Designing a nanobody against a DUF3630 domain-containing protein

The target is a DUF3630 domain-containing protein from Gammaproteobacteria: MSTNSYSFKINSTVAKAHKQLNIESINPNIDWDSFLSFSQWLIDIIDGHFISHDLGADLHRVSFEFEETRLVLTFEENSDSVWIELDNNADIDVLTFICQLLKSYE

The starting nanobody, numbered sequentially along its chain, is: EVQLVESGGGLVQAGGSLRLSCAASGSISSNNYMGWYRQAPGKQRVVVASISTDGNAFYSNSVKGRFTISRDNAKNTVYLQMNSLKPEDTAVYYCWLLLDDYTMYWGQGTQVTVSS

Predicted starting complex, target first:
Amino acid sequence: MSTNSYSFKINSTVAKAHKQLNIESINPNIDWDSFLSFSQWLIDIIDGHFISHDLGADLHRVSFEFEETRLVLTFEENSDSVWIELDNNADIDVLTFICQLLKSYE
Amino acid sequence: EVQLVESGGGLVQAGGSLRLSCAASGSISSNNYMGWYRQAPGKQRVVVASISTDGNAFYSNSVKGRFTISRDNAKNTVYLQMNSLKPEDTAVYYCWLLLDDYTMYWGQGTQVTVSS
């Protein structure tokens, strides 16, 4: 179990074209190597279920489940961007709830 | 501009029930989310429940099975039926509204106190 804790800000605007939640101002700062620990911590605080992670060329993806819906938490190395998105064409309503849940920890 | 007006809080014995209401007025997009969060003394603010205009509802684990969120879209009003109340449900309950341009509003809160 990770002993780290983080602070962050959730972008209050969900980008409709991409149906994603941006996680900004993460402190302490994370990078490619620490993204997995951050992801496990974040998923744990929302009572999600970690599934797996995948290392691409520029993308580090962590798959998880929340209330029987599959989601992906992604780190993009070139921009240091972090976001949560739906794994498929699932209903965006679960992302809205996760947004409100995460804002409880800002 | 949008206003949220909460009502329905109060004092109740453990095992009892309360129903909260929150009416939204102003420039409200036809697609939106309404919900509740709560803050107990000395604790962080936490989400309780949300509901979309399509009626899709989500609940925090601490209230699942005991609380029911519902809404009346014609009135832009959200309700929280709170059953089997426990002392740990004691908190200020805040209504919130999220519009389709992602602007968020919240109310001033209503106190719920559950005595043992």
């Amino acid at each position: 179990m990770s002993t780290n804790s983080y602070s962050f800000k959730i972008n209050s605007t969900v980008a409709k074209a991409h149906k994603q939640l941006n996680i900004e101002s993460i402190n302490p700062n994370i990078d490619w190597d620490s993204f997995l620990s951050f992801s496990q911590w974040l998923i744990d605080i929302i009572d999600g279920h970690f599934i797996s992670h995948d290392l691409g060329a520029d993308l580090h993806r962590v798959s998880f489940e929340f209330e029987e819906t599959r989601l992906v938490l992604t780190f993009e190395e070139n921009s240091d961007s972090v976001w949560i998105e739906l794994d498929n064409n699932a209903d965006i309503d679960v992302l809205t709830f996760i947004c409100q849940l995460l804002k409880s920890y800002e | 501009e949008v206003q949220l007006v909460e009502s329905g809080g109060g004092l109740v014995q453990a095992g009892g029930s309360l129903r909260l209401s929150c009416a939204a007025s102003g420039s409200i997009s036809s697609n939106n989310y309404m919900g509740w969060y709560r803050q107990a003394p000395g604790k962080q603010r936490v989400v309780v429940a949300s509901i979309s205009t399509d009626g899709n509802a989500f609940y925090s684990n601490s209230v699942k099975g005991r609380f029911t969120i519902s809404r009346d879209n014609a009135k832009n009003t959200v309700y929280l039926q709170m059953n089997s109340l426990k002392p740990e449900d004691t908190a200020v309950y805040y209504c919130w509204l999220l519009l389709d341009d992602y602007t968020m509003y919240w109310g001033q809160g209503t106190q719920v106190t559950v005595s043992s």

Every structure and outcome here is a computed prediction, with no laboratory measurement behind it.

Step 1. What does p.Tyr33Met/p.Ser52Ala/p.Asn56Arg do to the interaction with the target?

Result: It is predicted to loosen the interaction relative to the reference, the best design so far, which for now remains the starting nanobody. The binder's Tyr33 in CDR1 and Ser52 and Asn56 in CDR2 all hydrogen-bond to Asp93, on a target helix. Tyr33 also bonds to the target's Thr96, and Asn56 to its Asp91. The variant has no reliable pose. Removing hydroxyls that serve an acidic group may be costly, but no single change can be blamed.

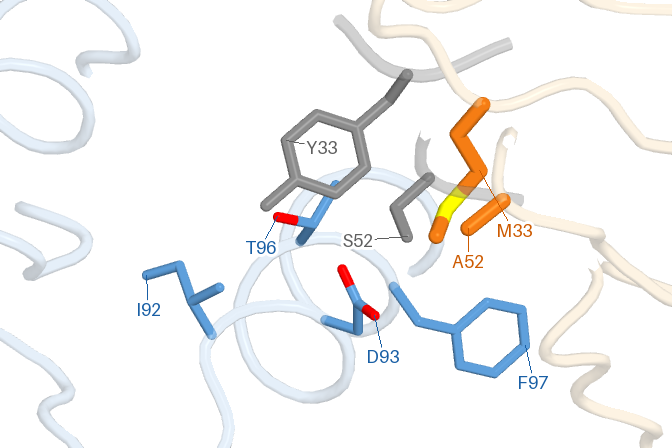
p.Tyr33Met and p.Ser52Ala near the target's Asp93 and Thr96, with old side chains gray, new ones orange and target residues blue. Throughout, dashed lines are the polar contacts of just the one model drawn; only those that persist from model to model count as bonds in the text.

Step 2. After p.Ser50Arg/p.Asp101Phe/p.Tyr102Met, how well does the nanobody bind?

Result: Much less well, by prediction, so the changes are dropped. The binder's Ser50 in CDR2 only grazes the target's Phe97. In CDR3, Asp101 has no stable partner, while Tyr102 lies against the target's Thr13, Val14 and Lys16. The variant cannot be placed with confidence. A long, charged arginine may not fit beside Phe97, though the other changes could also contribute.

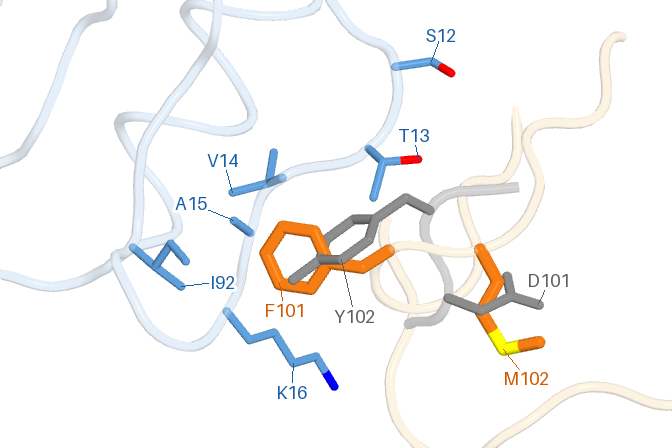
p.Tyr102Met and p.Asp101Phe, overlaid on the reference pose, near the target's Thr13, Val14 and Lys16.

Step 3. Is the p.Asp101His variant a stronger or weaker binder than the reference?

Result: Weaker, the prediction says, and the reference stands. The binder's Asp101 has no lasting target contact to lose, and the histidine variant yields no trustworthy pose, so the contacts do not explain the decline.

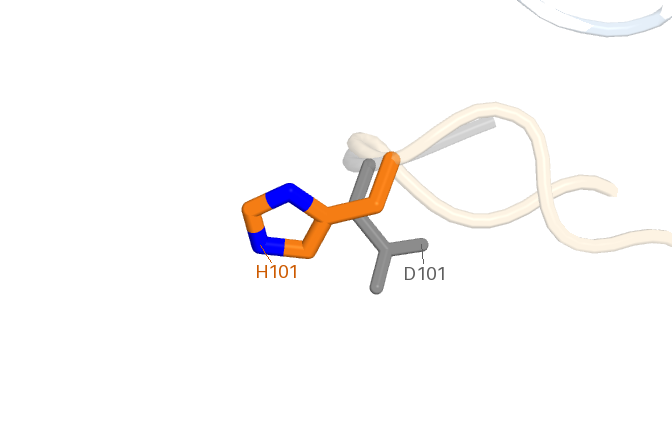
p.Asp101His, overlaid on the reference pose, with no target residue near enough to draw.

Step 4. Is p.Tyr59Met/p.Asp100Trp/p.Tyr102Ser a help, a hindrance or neither for binding?

Result: A large predicted hindrance, and it is discarded. The binder's Tyr59 in CDR2 just brushes the target's Glu67 and Phe97, and Asp100 in CDR3 has a backbone hydrogen bond with the target's Lys16. A bulky tryptophan here, together with the loss of the Tyr102 ring, could rearrange CDR3, but without a dependable pose the cause stays open.

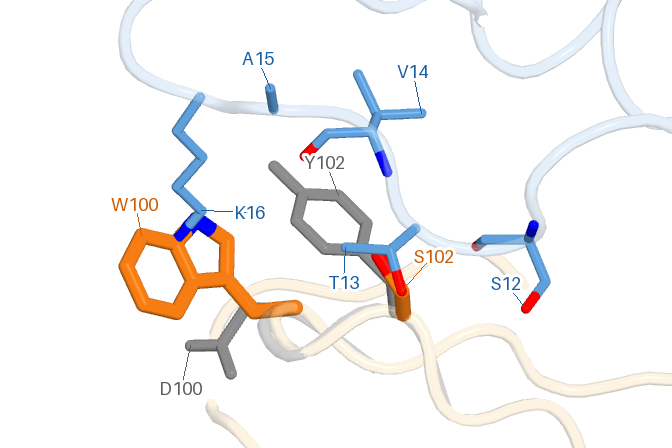
p.Tyr102Ser and p.Asp100Trp, overlaid on the reference pose, beside target residues Ser12 to Lys16.

Step 5. What does p.Tyr102Thr do to the interaction?

Result: It tightens the modelled interaction, and this variant becomes the reference. The binder's Thr102 gives up the tyrosine's packing on the target's Thr13, Val14 and Lys16 and finds no steady partner, while Met104 stops packing on the target's Gln100. However, the binder's Asp101 now forms a salt bridge with Lys16. The smaller residue may let CDR3 settle so that these opposite charges meet. Loss of the ring alone is therefore unlikely to explain steps 2 and 4.

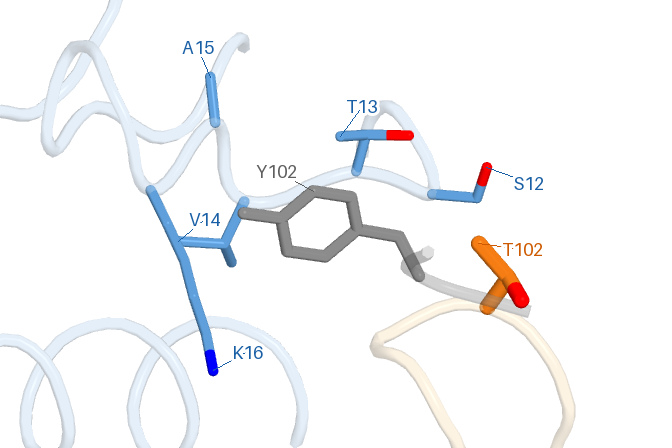
p.Tyr102Thr beside the target's Thr13, Val14 and Lys16.

Step 6. After p.Ser50Thr/p.Asn56Leu/p.Phe58Met, how well does the nanobody bind?

Result: Predicted binding is about the same, so the reference is kept. All these changes lie in CDR2. Thr50 rests on the target's Phe97, as serine does in the reference. Leu56 still touches the target's Asp93 but cannot make asparagine's hydrogen bonds to it and Asp91. Met58 keeps phenylalanine's contact with the target's Val94 and Phe97, and trades Glu67 and Asp93 for Phe66. A large nonpolar residue seems able to cover this patch without a ring, although gains and losses may be cancelling.

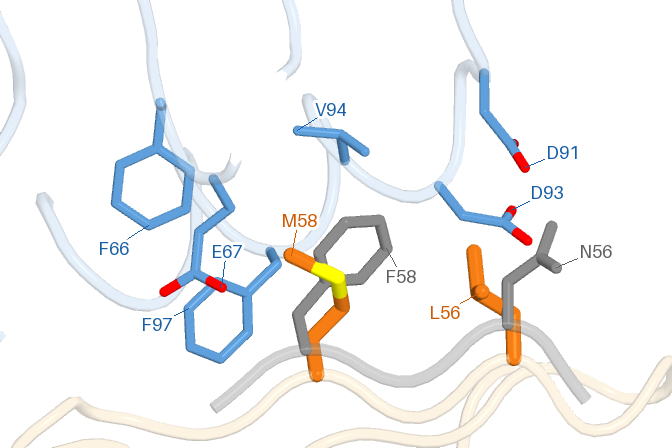
p.Phe58Met and p.Asn56Leu among the target's Phe66, Asp91, Asp93, Val94 and Phe97.

Step 7. Is the p.Tyr33Met variant a stronger or weaker binder than the reference?

Result: Weaker in the prediction, and it is set aside. The binder's Met33 packs against the target's Asp93 and Thr96 as tyrosine does, but it lacks the hydroxyl that bonds to them. In this setting, packing alone apparently cannot make up for those bonds.

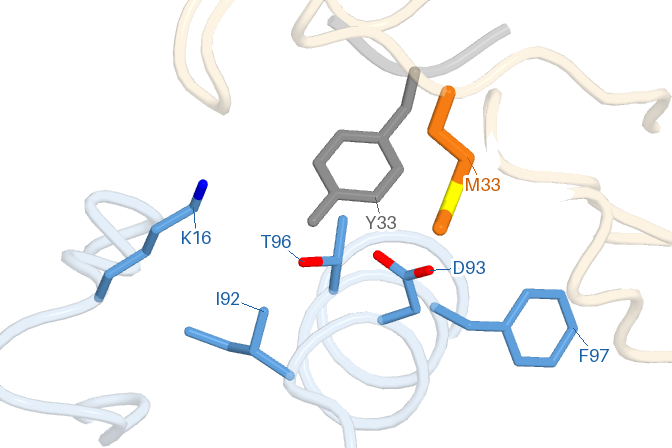
p.Tyr33Met next to the target's Asp93 and Thr96.

Step 8. What is the verdict on p.Tyr33Met/p.Asn56Arg/p.Asp101His: help, hindrance or neither?

Result: A predicted help, and all three changes join Thr102 in the new reference. The nanobody shifts on the target. Met33 again only packs on the target's Asp93 and Thr96. Arg56 gives up asparagine's bond to Asp93, forms a salt bridge with the target's loop residue Asp91, and hydrogen-bonds to the Glu67 backbone and to Thr69 on a strand. Its length and positive charge suit this acidic area. His101 leaves the target's Lys16 to pack on Ile92 and hydrogen-bond to Asp93. Elsewhere, the binder's Ser50 gains a hydrogen bond to the target's Gln100, while framework Tyr37 goes from bonding with Gln100 to packing on it.

Each of these changes has already appeared in a variant that fared worse, so the gain seems to depend on context. Perhaps His101 replaces some of the bonding that Tyr33 offered Asp93, but the credit belongs to the combination.

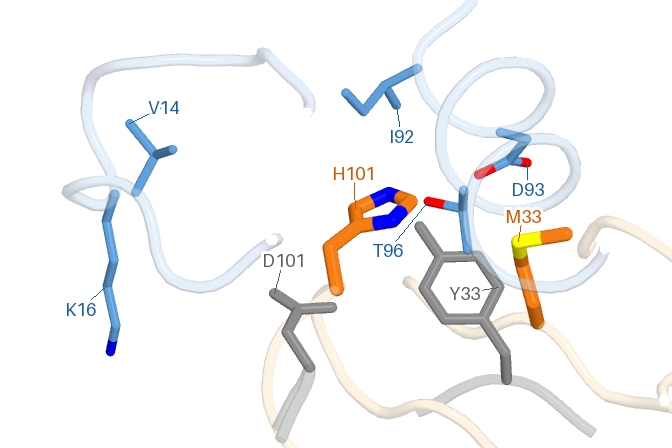
p.Tyr33Met and p.Asp101His around the target's Lys16, Ile92, Asp93 and Thr96.

Step 9. What does p.Ser30Thr do to the interaction?

Result: Nothing notable; the predicted interaction holds, and the reference keeps Ser30. Neither residue at this CDR1 position stays in touch with the target, so the extra methyl group probably has little to act on.

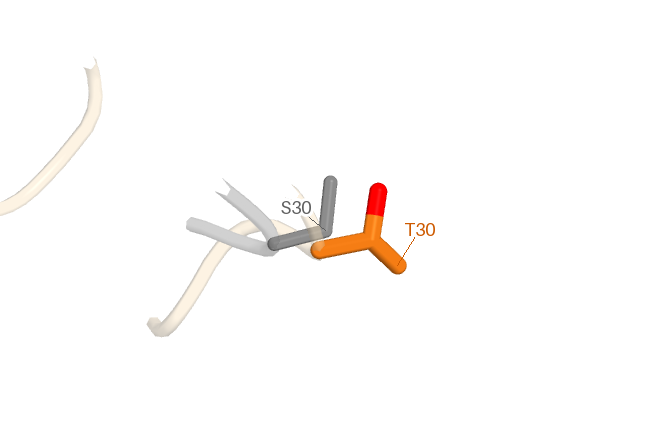
p.Ser30Thr, with no target residue close enough to show.

Step 10. After p.Arg56Thr, how well does the nanobody bind?

Result: Far less well, according to the prediction, so Arg56 stays. Short, neutral threonine loses arginine's links to the target's Glu67, Thr69 and Asp91 and makes no stable ones of its own. The binder's Ser50 also loses its bond to the target's Gln100, and a new bond from His101 to the target's Thr96 does not compensate. This suggests that Arg56 anchors the shifted pose.

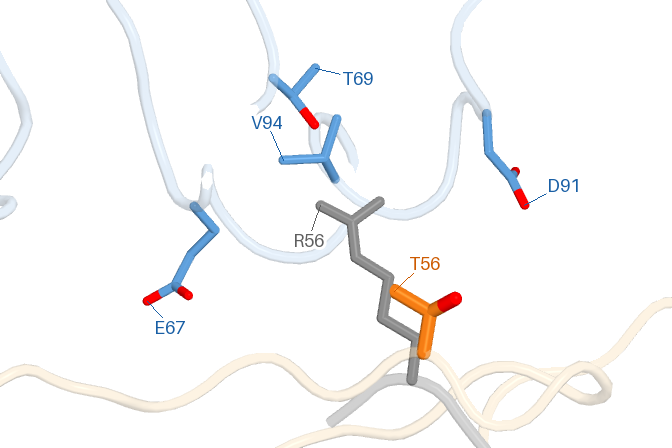
p.Arg56Thr facing the target's Glu67, Thr69 and Asp91.

Step 11. Is the p.Ser50Arg variant a stronger or weaker binder than the reference?

Result: Much weaker, as computed, and it is not kept. The binder's Ser50 sits against the target's Phe97 and bonds to Gln100, whereas the arginine variant has no credible pose. There is probably too little room against this helix for so long a side chain, which would also fit step 2.

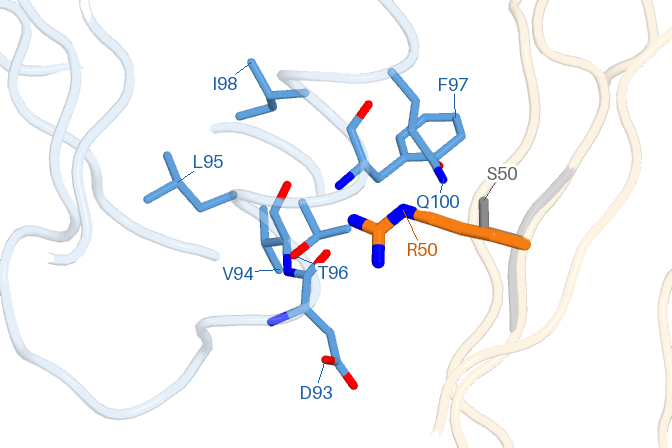
p.Ser50Arg, overlaid on the reference pose, near the target's Thr96, Phe97 and Gln100.

Step 12. Does p.Ser52Asn help binding, hinder it or do neither?

Result: It is predicted to hinder, so Ser52 remains. Like serine, the binder's Asn52 hydrogen-bonds to the target's Asp93, and it also packs on that residue and bonds to Asp91. Yet the bond between the binder's Ser50 and the target's Gln100 disappears. The larger side chain may nudge CDR2 out of place, costing more than its local contacts earn.

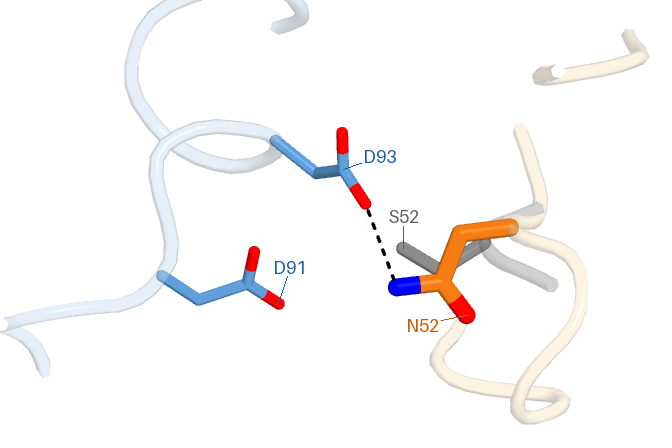
p.Ser52Asn beside the target's Asp91 and Asp93.

Step 13. What does p.Ser52Asp do to the interaction?

Result: It greatly loosens the predicted interaction and is rejected. The binder's Asp52 presses a negative charge against the target's Asp93, where serine offers a hydrogen bond. Ser50 again loses the target's Gln100, although His101 gains a bond to its Thr96. Since the similarly sized asparagine costs less, charge repulsion is the likely extra penalty.

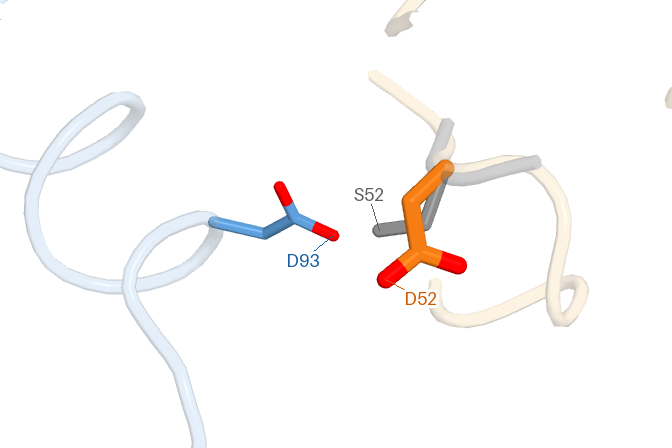
p.Ser52Asp next to the target's Asp93.

Step 14. After p.Phe58Ala, how well does the nanobody bind?

Result: It is expected to bind far less well, so Phe58 is retained. The binder's ring covers the target's Asp93, Val94 and Phe97, and with alanine no convincing pose emerges. Given that methionine is tolerated within the combination of step 6, this position seems to need nonpolar bulk.

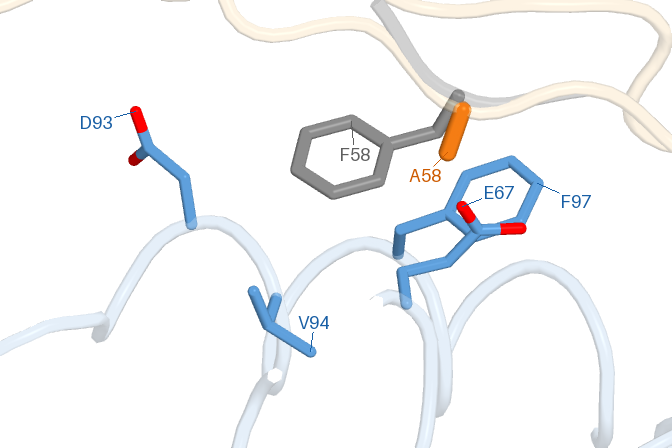
p.Phe58Ala, overlaid on the reference pose, by the target's Glu67, Asp93, Val94 and Phe97.

Step 15. Is the p.Met104Glu variant a stronger or weaker binder than the reference?

Result: Stronger, by prediction, and it becomes the reference. This CDR3 position lies at the edge of the interface: methionine skims the target's Gln100, and glutamate skims its Val14. The gains appear elsewhere. The binder's Tyr37 recovers its hydrogen bond to Gln100, and Leu98 and His101 pack on the target's Ala15 and His18, respectively. Glutamate's own contacts do not explain the improvement, which may come from a reseating of CDR3.

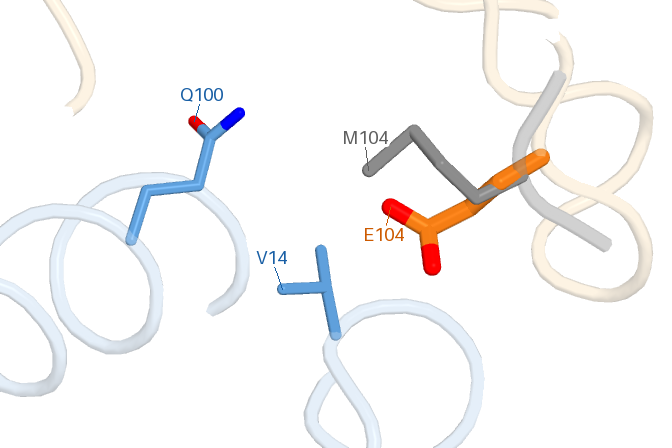
p.Met104Glu near the target's Val14 and Gln100.

Step 16. Is p.Ser50Thr a help, a hindrance or neither?

Result: A predicted hindrance, so Ser50 is kept. The binder's Thr50 still touches the target's Phe97 but loses the bond to Gln100, and the packing of Leu98 and His101 on the target's Ala15 and His18 goes too. Even one added methyl may crowd this spot. The same change is part of the neutral step 6, but there Ser50 has no bond to Gln100 to lose.

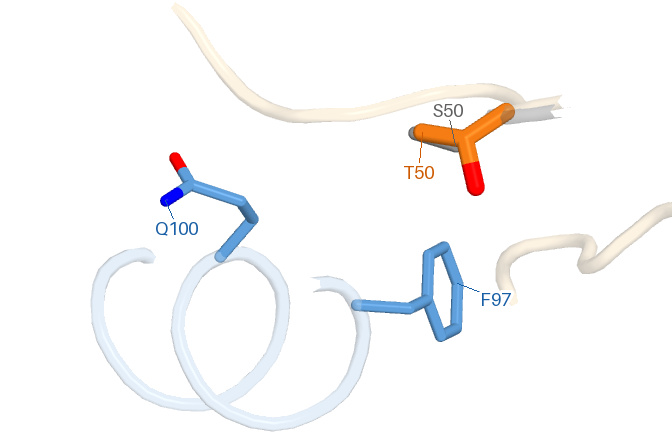
p.Ser50Thr beside the target's Phe97 and Gln100.

The best design overall is the step 15 variant, carrying p.Tyr33Met/p.Asn56Arg/p.Asp101His/p.Tyr102Thr/p.Met104Glu. It is predicted to bind far better than the starting nanobody, with a confidently modelled interface.

Its sequence is: EVQLVESGGGLVQAGGSLRLSCAASGSISSNNMMGWYRQAPGKQRVVVASISTDGRAFYSNSVKGRFTISRDNAKNTVYLQMNSLKPEDTAVYYCWLLLDHTTEYWGQGTQVTVSS

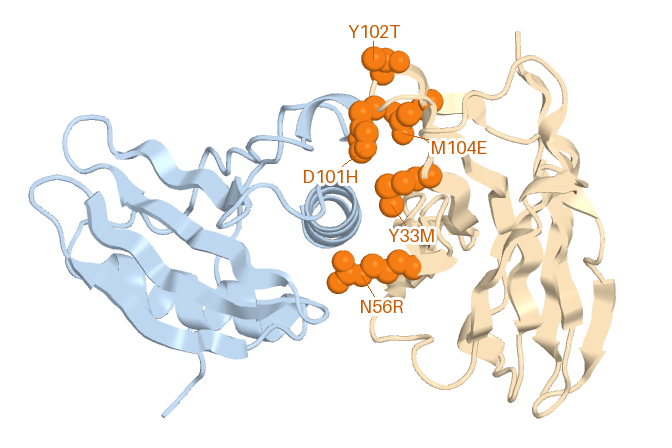
The whole final complex, with the target pale blue, the binder pale orange and side chains that differ from the start as orange spheres.

For this target, the predictions favor a binder that covers the helix running from Ile92 to Ser104. Its nonpolar patch at Val94 and Phe97 wants a large hydrophobic residue at binder position 58, as Phe58 provides. Its polar Asp93 and Gln100 want small hydrogen-bonding partners, with serine preferred at binder positions 52 and 50. The acidic area beside the helix, around Asp91 and Glu67, favors a long, positive arginine at binder position 56. The framework contributes too, though it goes untested: the binder's Val47 packs on the target's Phe97, Gln100 and Leu101, Tyr37 and CDR3's Trp96 meet Gln100, and Lys64 pairs with Asp47 and Glu67.

The predictions favor Met33 and His101 only in combination with Arg56, in a binder that already has Thr102, and they favor Thr102 and Glu104 despite little direct contact. They argue against a negative charge beside the target's Asp93, extra bulk at binder positions 50 and 52, and shrinking Arg56 or Phe58 to a small residue.